# A nanobody against a bacterial VOC domain-containing protein

The starting design was a 121-residue nanobody, modelled in complex with a bacterial VOC domain-containing protein. All structures and binding effects described here came from prediction, and none was measured in a laboratory.

Target sequence: MSLKFSPGKNIAIKVPNHEFEQTVAFYADILGLTRLSLQDVDAVDSVAFEFGDKNLWIDAVDNLSQAEVWLEIATNSIEEAANYLEQKGVSRRDKIEPLPSGLKGFWISSPTNIIHLIHEEPVSR

Starting nanobody: QVQLQESGGGLVQAGGSLRLSCAASGTISSSDSMGWYRQAPGKEREFVAAIRSETFIKYADSVKGRFTISRDNAKNTVYLQMNSLKPEDTAVYYCAVIRPGYMGYFVKYYWGQGTQVTVSS

The predicted pose of the binder on its target:
Amino acid sequence: MSLKFSPGKNIAIKVPNHEFEQTVAFYADILGLTRLSLQDVDAVDSVAFEFGDKNLWIDAVDNLSQAEVWLEIATNSIEEAANYLEQKGVSRRDKIEPLPSGLKGFWISSPTNIIHLIHEEPVSR
Amino acid sequence: QVQLQESGGGLVQAGGSLRLSCAASGTISSSDSMGWYRQAPGKEREFVAAIRSETFIKYADSVKGRFTISRDNAKNTVYLQMNSLKPEDTAVYYCAVIRPGYMGYFVKYYWGQGTQVTVSS
Repeated sequence: MSLKFSPGKNIAIKVPNHEFEQTVAFYADILGLTRLSLQDVDAVDSVAFEFGDKNLWIDAVDNLSQAEVWLEIATNSIEEAANYLEQKGVSRRDKIEPLPSGLKGFWISSPTNIIHLIHEEPVSR
Repeated sequence: QVQLQESGGGLVQAGGSLRLSCAASGTISSSDSMGWYRQAPGKEREFVAAIRSETFIKYADSVKGRFTISRDNAKNTVYLQMNSLKPEDTAVYYCAVIRPGYMGYFVKYYWGQGTQVTVSS
């Protein structure tokens, strides 16, 4: 099977800590987007909204001077994606944010320094 | 694995003060939040306060102005100074480490065993 990339489901807006509450209020109260329920008790620094067929995340992060948008790209083979992107000279950002144990993925920078999660989604068979 | 040990709970008269401490062992990063939740009998666990850094501190409305959260990163310890205590503050207080999330399923909570705070009238 040839290596494939496709758009992922998640978009994250990383915001400076002091902008978090007003940004959540903008999407929830002013725009009226539906807030997604999280698995655990109320999240302190991350909120998600329905956003068409995507999930839109608002995440508070330290040491950020202005908001950034982080994107997600799915692939059918994480190992082939890593090799291919390395050969194309794409910058890895492995230390930018930890990933959960068991998730097959890694972070990259686009040429304009937009962060992308590359991850392998299970293929529906 | 993160392990949490609370201390400082007890019985106090209304208007009094208590200081809770929670020491974490294991790997804690500066991007993790530490905080306090509480649960009174017959009620759901509710958020009290959380801190990640001096620029990211949150309080529940019911405790603003009375409770102060602080964090010592060198000791991986979070503190909750509780002043002007009221009978409705009576609960088991749980320490938490909140690992930040991306895409929802990244948010992870680690919980302590809880410490009882009882405020008598």

Residues are numbered sequentially along each chain, without an antibody numbering scheme.

The nanobody's CDR2 lay against the target's loops and a neighbouring helix. Its R52 formed salt bridges with target D45 and D62, its F56 rested against target N17, F20 and V44, and its K58 hydrogen-bonded to the backbone of V44. Framework side chains covered target V41 and V44. In CDR3, Y102 and M103 reached a strand surface that included target W57, W70, W107 and L117. Each candidate carried one mutation and was compared with the best design so far.

## M103F

Replacing M103 in CDR3 with phenylalanine was predicted to be beneficial. The methionine had touched target N10, W57 and E72. The ring kept these partners and reached target A12, W70, L71, W107 and L117, while the neighbouring binder Y102 gained hydrogen bonds to N10 and E72. A broad, rigid ring probably filled this tryptophan-rich surface better than a flexible chain. The mutation was carried forward.

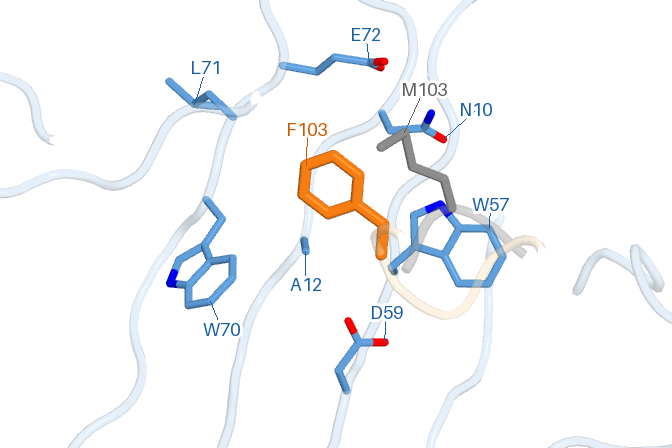
M103F beside target N10, A12, W57, W70 and E72, with the old side chain in gray, the new one in orange and target residues in blue. Each close-up shows one of several predicted models, with close polar atoms joined by dashes; a bond that most other predictions lack is treated as absent in the text.

## S33R

Predicted affinity was lower with S33R in CDR1. The serine had only grazed target V44 and D45, and the arginine formed a salt bridge with D45. However, binder Y102 lost its hydrogen bonds to target N10 and E72. The new charge pair may not have repaid the disturbance caused by a larger side chain, and serine was retained.

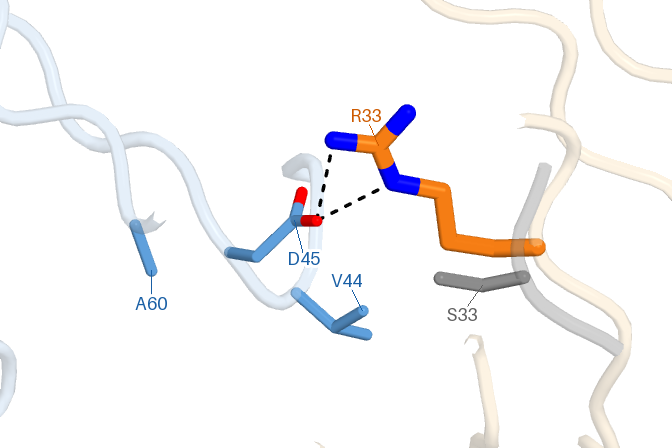
S33R with target V44, D45 and A60.

## P100K

The CDR3 mutation P100K gave a predicted gain. The binder's proline had made only marginal contact with target P98. Lysine extended along target A43 and D45, forming a salt bridge with D45 and a hydrogen bond to its backbone. A long, positively charged side chain appeared well matched to this acidic loop, and it joined the best design so far.

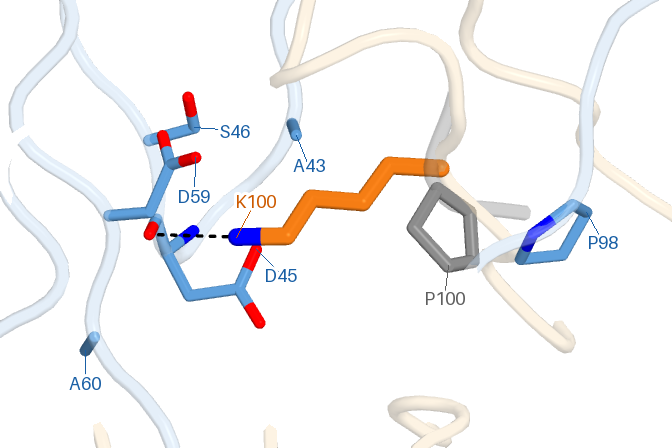
P100K among target A43, D45, D59 and P98.

## G101Y

The candidate with G101Y, also in CDR3, was predicted to bind better. Glycine had scarcely reached target E97 and P98, whereas tyrosine lay against L99 and P100 of the same target loop. Aromatic rings pair well with proline and leucine, so the added nonpolar contact was a plausible cause. Y101 was kept.

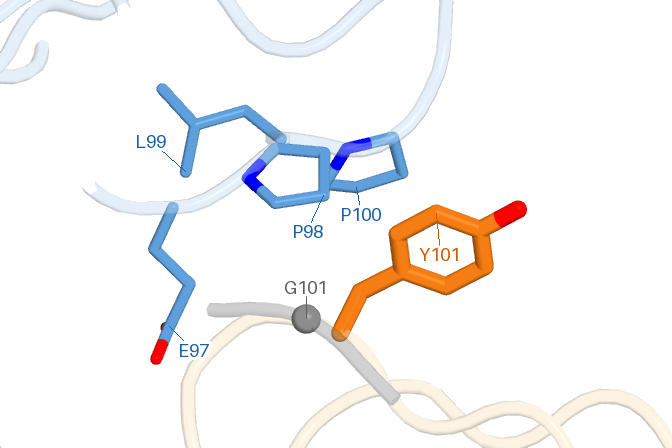
G101Y beside the target loop from E97 to P100.

## F103P

F103P was predicted to be strongly deleterious. The binder's phenylalanine had contacted target N10, A12, W57, W70 and W107, with a backbone hydrogen bond to target S46. Proline retained only the contact with N10. It probably left the aromatic surface uncovered, and its constrained backbone may also have reshaped CDR3. F103 stayed.

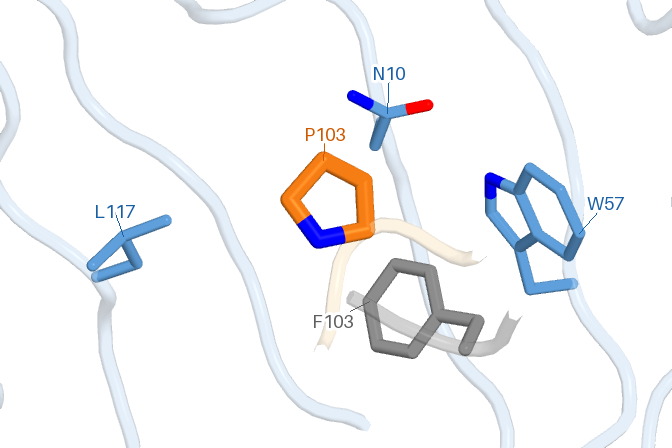
F103P with target N10, W57 and L117, the old binder laid onto the new pose.

## Y109A

Shortening Y109 in CDR3 to alanine was predicted to be neutral. The tyrosine had touched target V41 and hydrogen-bonded to the backbone of D42. Alanine lost the bond but still met V41, as did binder W111 in this model. Although binder K100 also lost some polar contacts, the result suggested that the ring was dispensable. The mutation was not adopted.

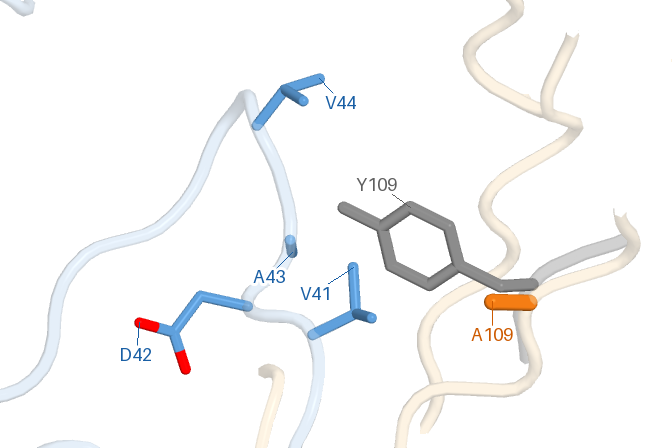
Y109A beside target V41, D42, A43 and V44.

## K58E

Reversing the charge in CDR2 with K58E produced a large predicted loss. Lysine had donated a hydrogen bond to the backbone of target V44, a residue that glutamate hardly reached. Binder A50 also left V44, and binder S53 and T55 lost their bonds to target D62 and N17. The lysine seemed to help seat the whole of CDR2, and it was retained.

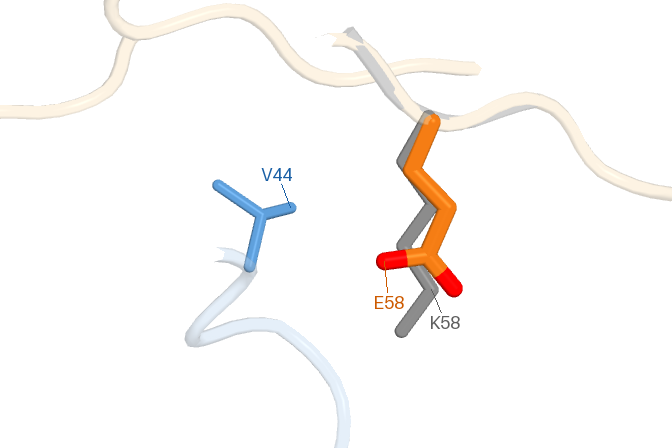
K58E near target V44, the old binder laid onto the new pose.

## R52F

Predicted affinity was much lower for R52F in CDR2. Arginine had formed salt bridges with target D45 and D62 and hydrogen bonds to N17 and the backbone of A60. Phenylalanine merely rested against D45, and neighbouring CDR2 contacts were rearranged or lost. A nonpolar ring cannot replace the charge and hydrogen-bond donors of a guanidinium group, which likely explained the result. R52 remained.

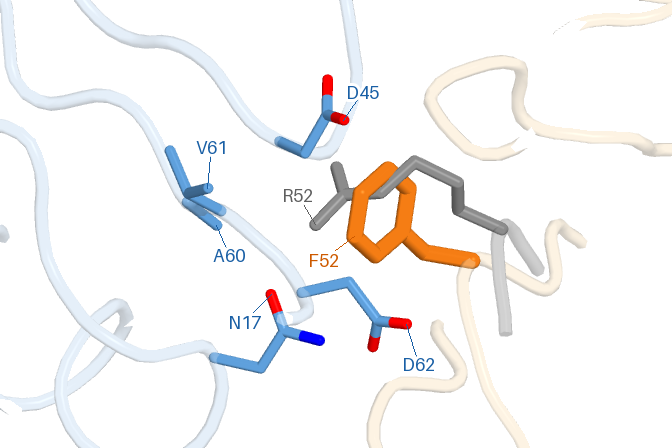
R52F among target N17, D45, A60 and D62.

## K58S

The predicted effect of K58S was strongly negative. Like glutamate, serine failed to keep the bond to the backbone of target V44, and the same contacts of binder A50, S53 and T55 disappeared. Because serine is uncharged, repulsion alone could not account for both results. The position more likely needed lysine's reach and amino group, and the candidate was set aside.

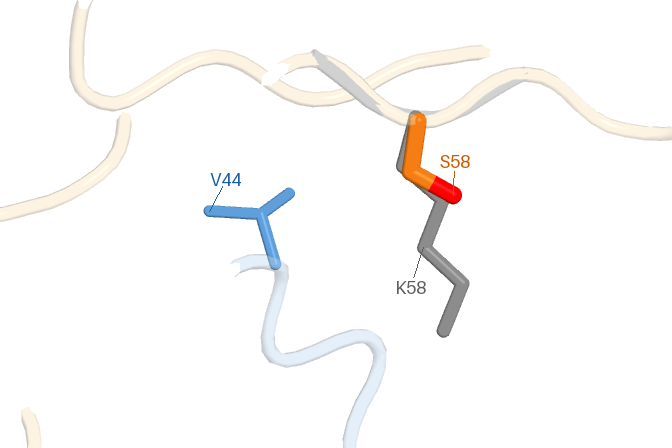
K58S near target V44, the old binder laid onto the new pose.

## Y109E

Y109E left predicted affinity essentially unchanged. Glutamate stayed against target V41 and hydrogen-bonded to its backbone, replacing the tyrosine's bond to the backbone of D42. Together with the alanine result, this suggested a position tolerant of different sizes and charges. The best design so far kept tyrosine.

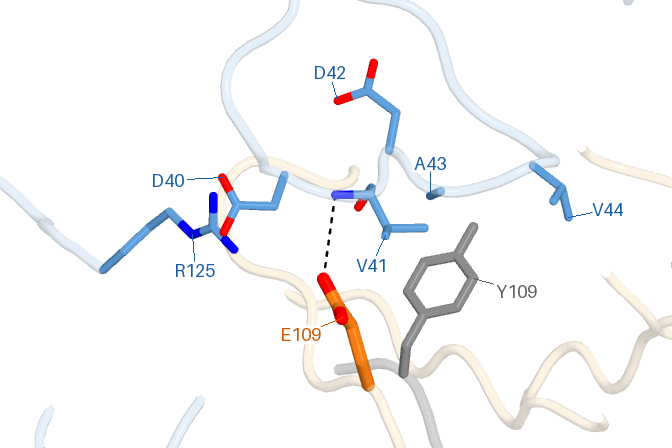
Y109E with target D40, V41, D42 and R125.

## Y105F

Removing a hydroxyl from CDR3 through Y105F was predicted to be neutral. Both rings lay against target L38 and W57, and the mutant added a backbone hydrogen bond to target Q39. The hydroxyl appeared to contribute little, and the extra bond brought no evident benefit. The change was not taken forward.

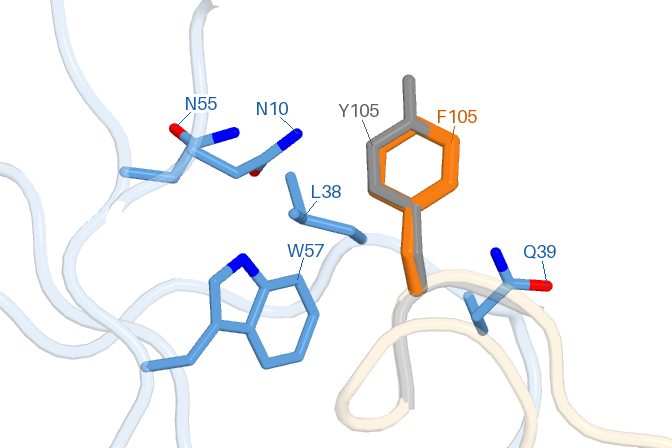
Y105F beside target L38, Q39 and W57.

## S33D

The candidate carrying S33D was predicted to bind far worse. The model could not place this nanobody reliably, so no new contacts could be read. The original serine lay close to target V44 and D45, where an added carboxylate might have been repelled. Since arginine had also fared worse, a small, uncharged residue seemed the best fit, and S33 stayed.

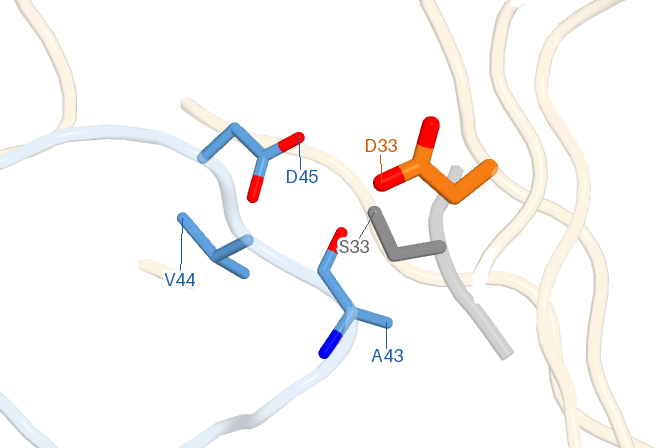
S33D with target A43, V44 and D45.

## G104S

G104S in CDR3 brought a large predicted loss. Glycine had sat at the edge of contact with target Q39, S46 and W57. Serine touched W57, but binder K100 lost its salt bridge with target D59 and binder V107 left target A43. These shifts were modest for so large an effect; the loop may have depended on glycine's compactness or backbone freedom. Glycine was retained.

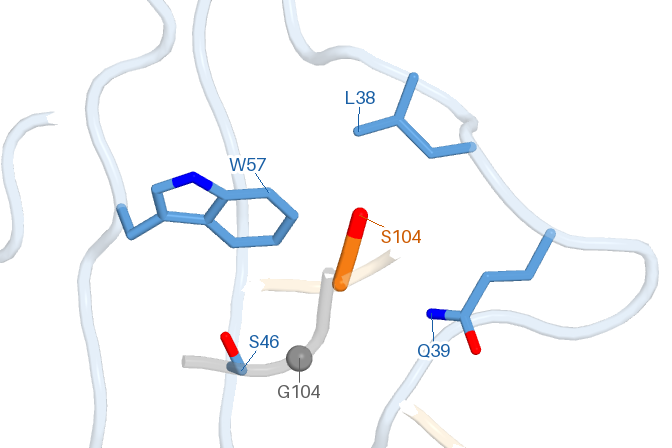
G104S among target L38, Q39, S46 and W57.

## G104W

Tryptophan at the same position, G104W, was also predicted to be strongly deleterious. Unlike glycine, it contacted target N10, A12, W57 and E72 extensively and hydrogen-bonded to N10. Binder Y102, however, lost its bonds to N10 and E72. The indole apparently intruded on surface already used by its neighbours. With both small and large side chains disfavoured, G104 remained.

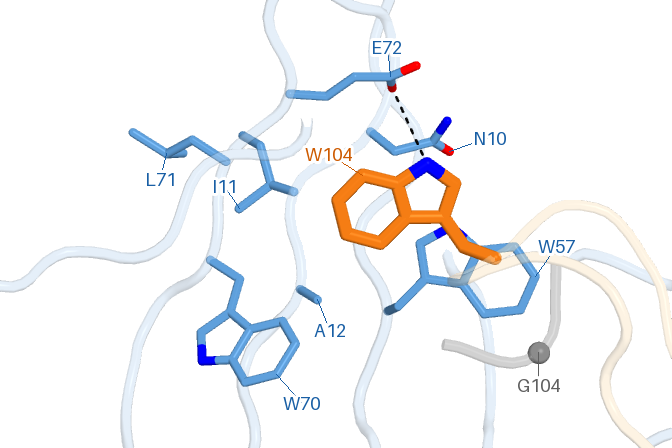
G104W with target N10, A12, W57 and E72, the old binder laid onto the new pose.

## Y105S

Predicted affinity was about the same with Y105S. Serine gave up the tyrosine's contact with target L38 but still touched W57. Neither the phenolic hydroxyl nor the ring therefore seemed necessary at this position. The best design so far was unchanged.

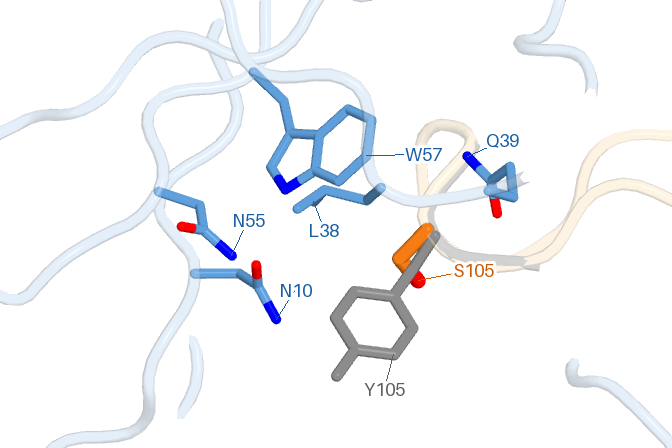
Y105S beside target L38, Q39 and W57.

## K100T

The predicted effect of K100T was negative. In the best design so far, the binder's lysine formed salt bridges with target D45 and D59 and hydrogen bonds to the backbones of D45 and A60. Threonine only brushed target A43 and D45. Like the original proline, it probably lacked the length and charge to engage the acidic patch. K100 was kept.

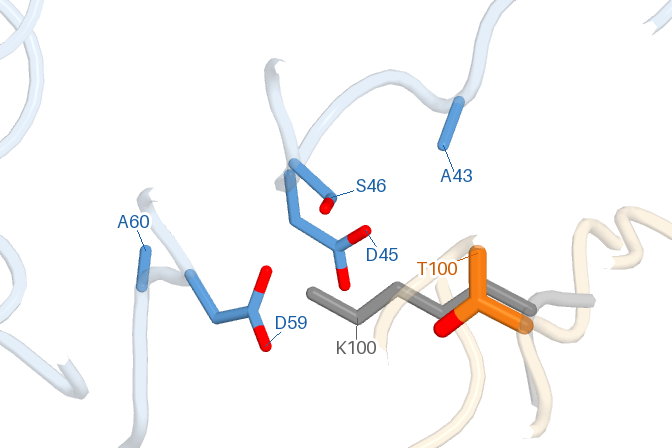
K100T among target A43, D45, D59 and A60.

## F106N

F106N in CDR3 was predicted to make no appreciable difference. Phenylalanine and asparagine both touched target P100, and no other contacts changed. That contact apparently did not require an aromatic side chain. The mutation was not adopted.

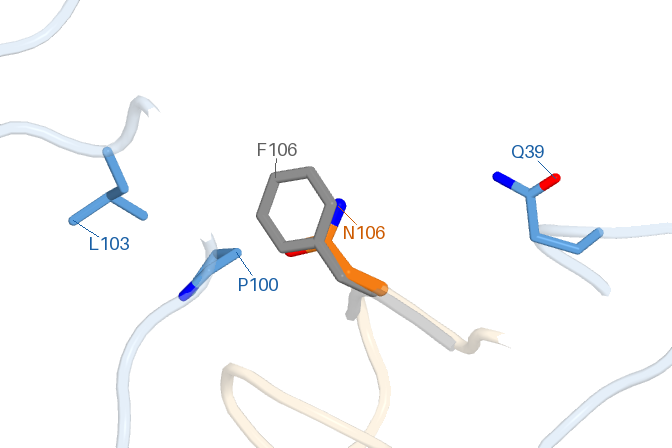
F106N with target Q39, P100 and L103.

## Y102W

Enlarging Y102 in CDR3 through Y102W was predicted to be beneficial. Tyrosine had hydrogen-bonded to target N10 and E72 and lain against E72, L103 and L117. Tryptophan gave up the hydrogen bonds, kept the other contacts and extended to target H119. Its broader ring probably covered enough additional surface to outweigh the lost bonds. This candidate became the best design so far.

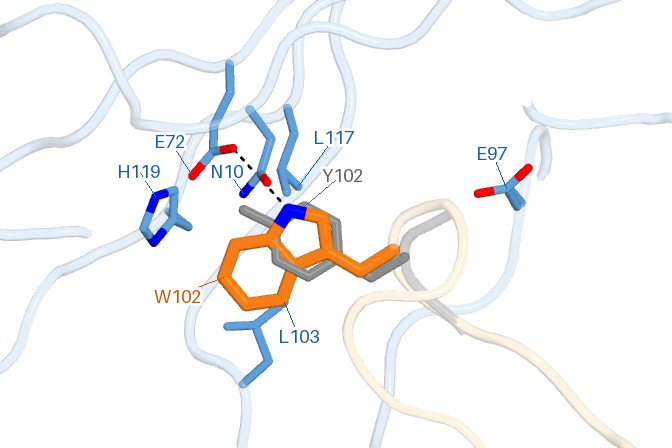
Y102W among target N10, E72, L103, L117 and H119.

## The final design

The best design overall combined P100K/G101Y/Y102W/M103F, all in CDR3. It was predicted to bind far better than the starting nanobody, and its interface was modelled with confidence.

Final nanobody: QVQLQESGGGLVQAGGSLRLSCAASGTISSSDSMGWYRQAPGKEREFVAAIRSETFIKYADSVKGRFTISRDNAKNTVYLQMNSLKPEDTAVYYCAVIRKYWFGYFVKYYWGQGTQVTVSS

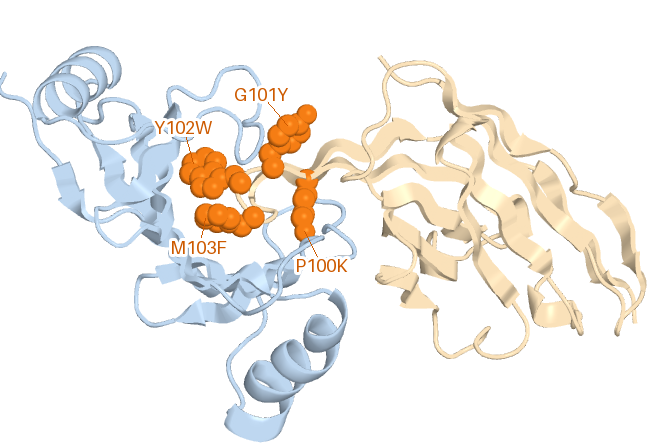
The final complex, with the target in pale blue, the binder in pale orange and the side chains that differ from the start as orange spheres.

## What this target wants from a binder

The predictions favoured long, basic side chains at the target's acidic loops and nearby backbone: binder R52 between D45 and D62, K100 between D45 and D59, and K58 at the backbone of V44. They also favoured large aromatic residues in CDR3, with binder F103 against target W57, W70 and W107, W102 against L103, L117 and H119, and Y101 along the loop from P98 to P100.

Binder positions 105, 106 and 109 tolerated the substitutions tried, without predicted gain. The models argued against replacing the basic residues, putting proline at binder position 103, adding a side chain at G104 or placing either charge at S33. New contacts did not ensure a predicted gain, particularly when neighbouring residues lost their own.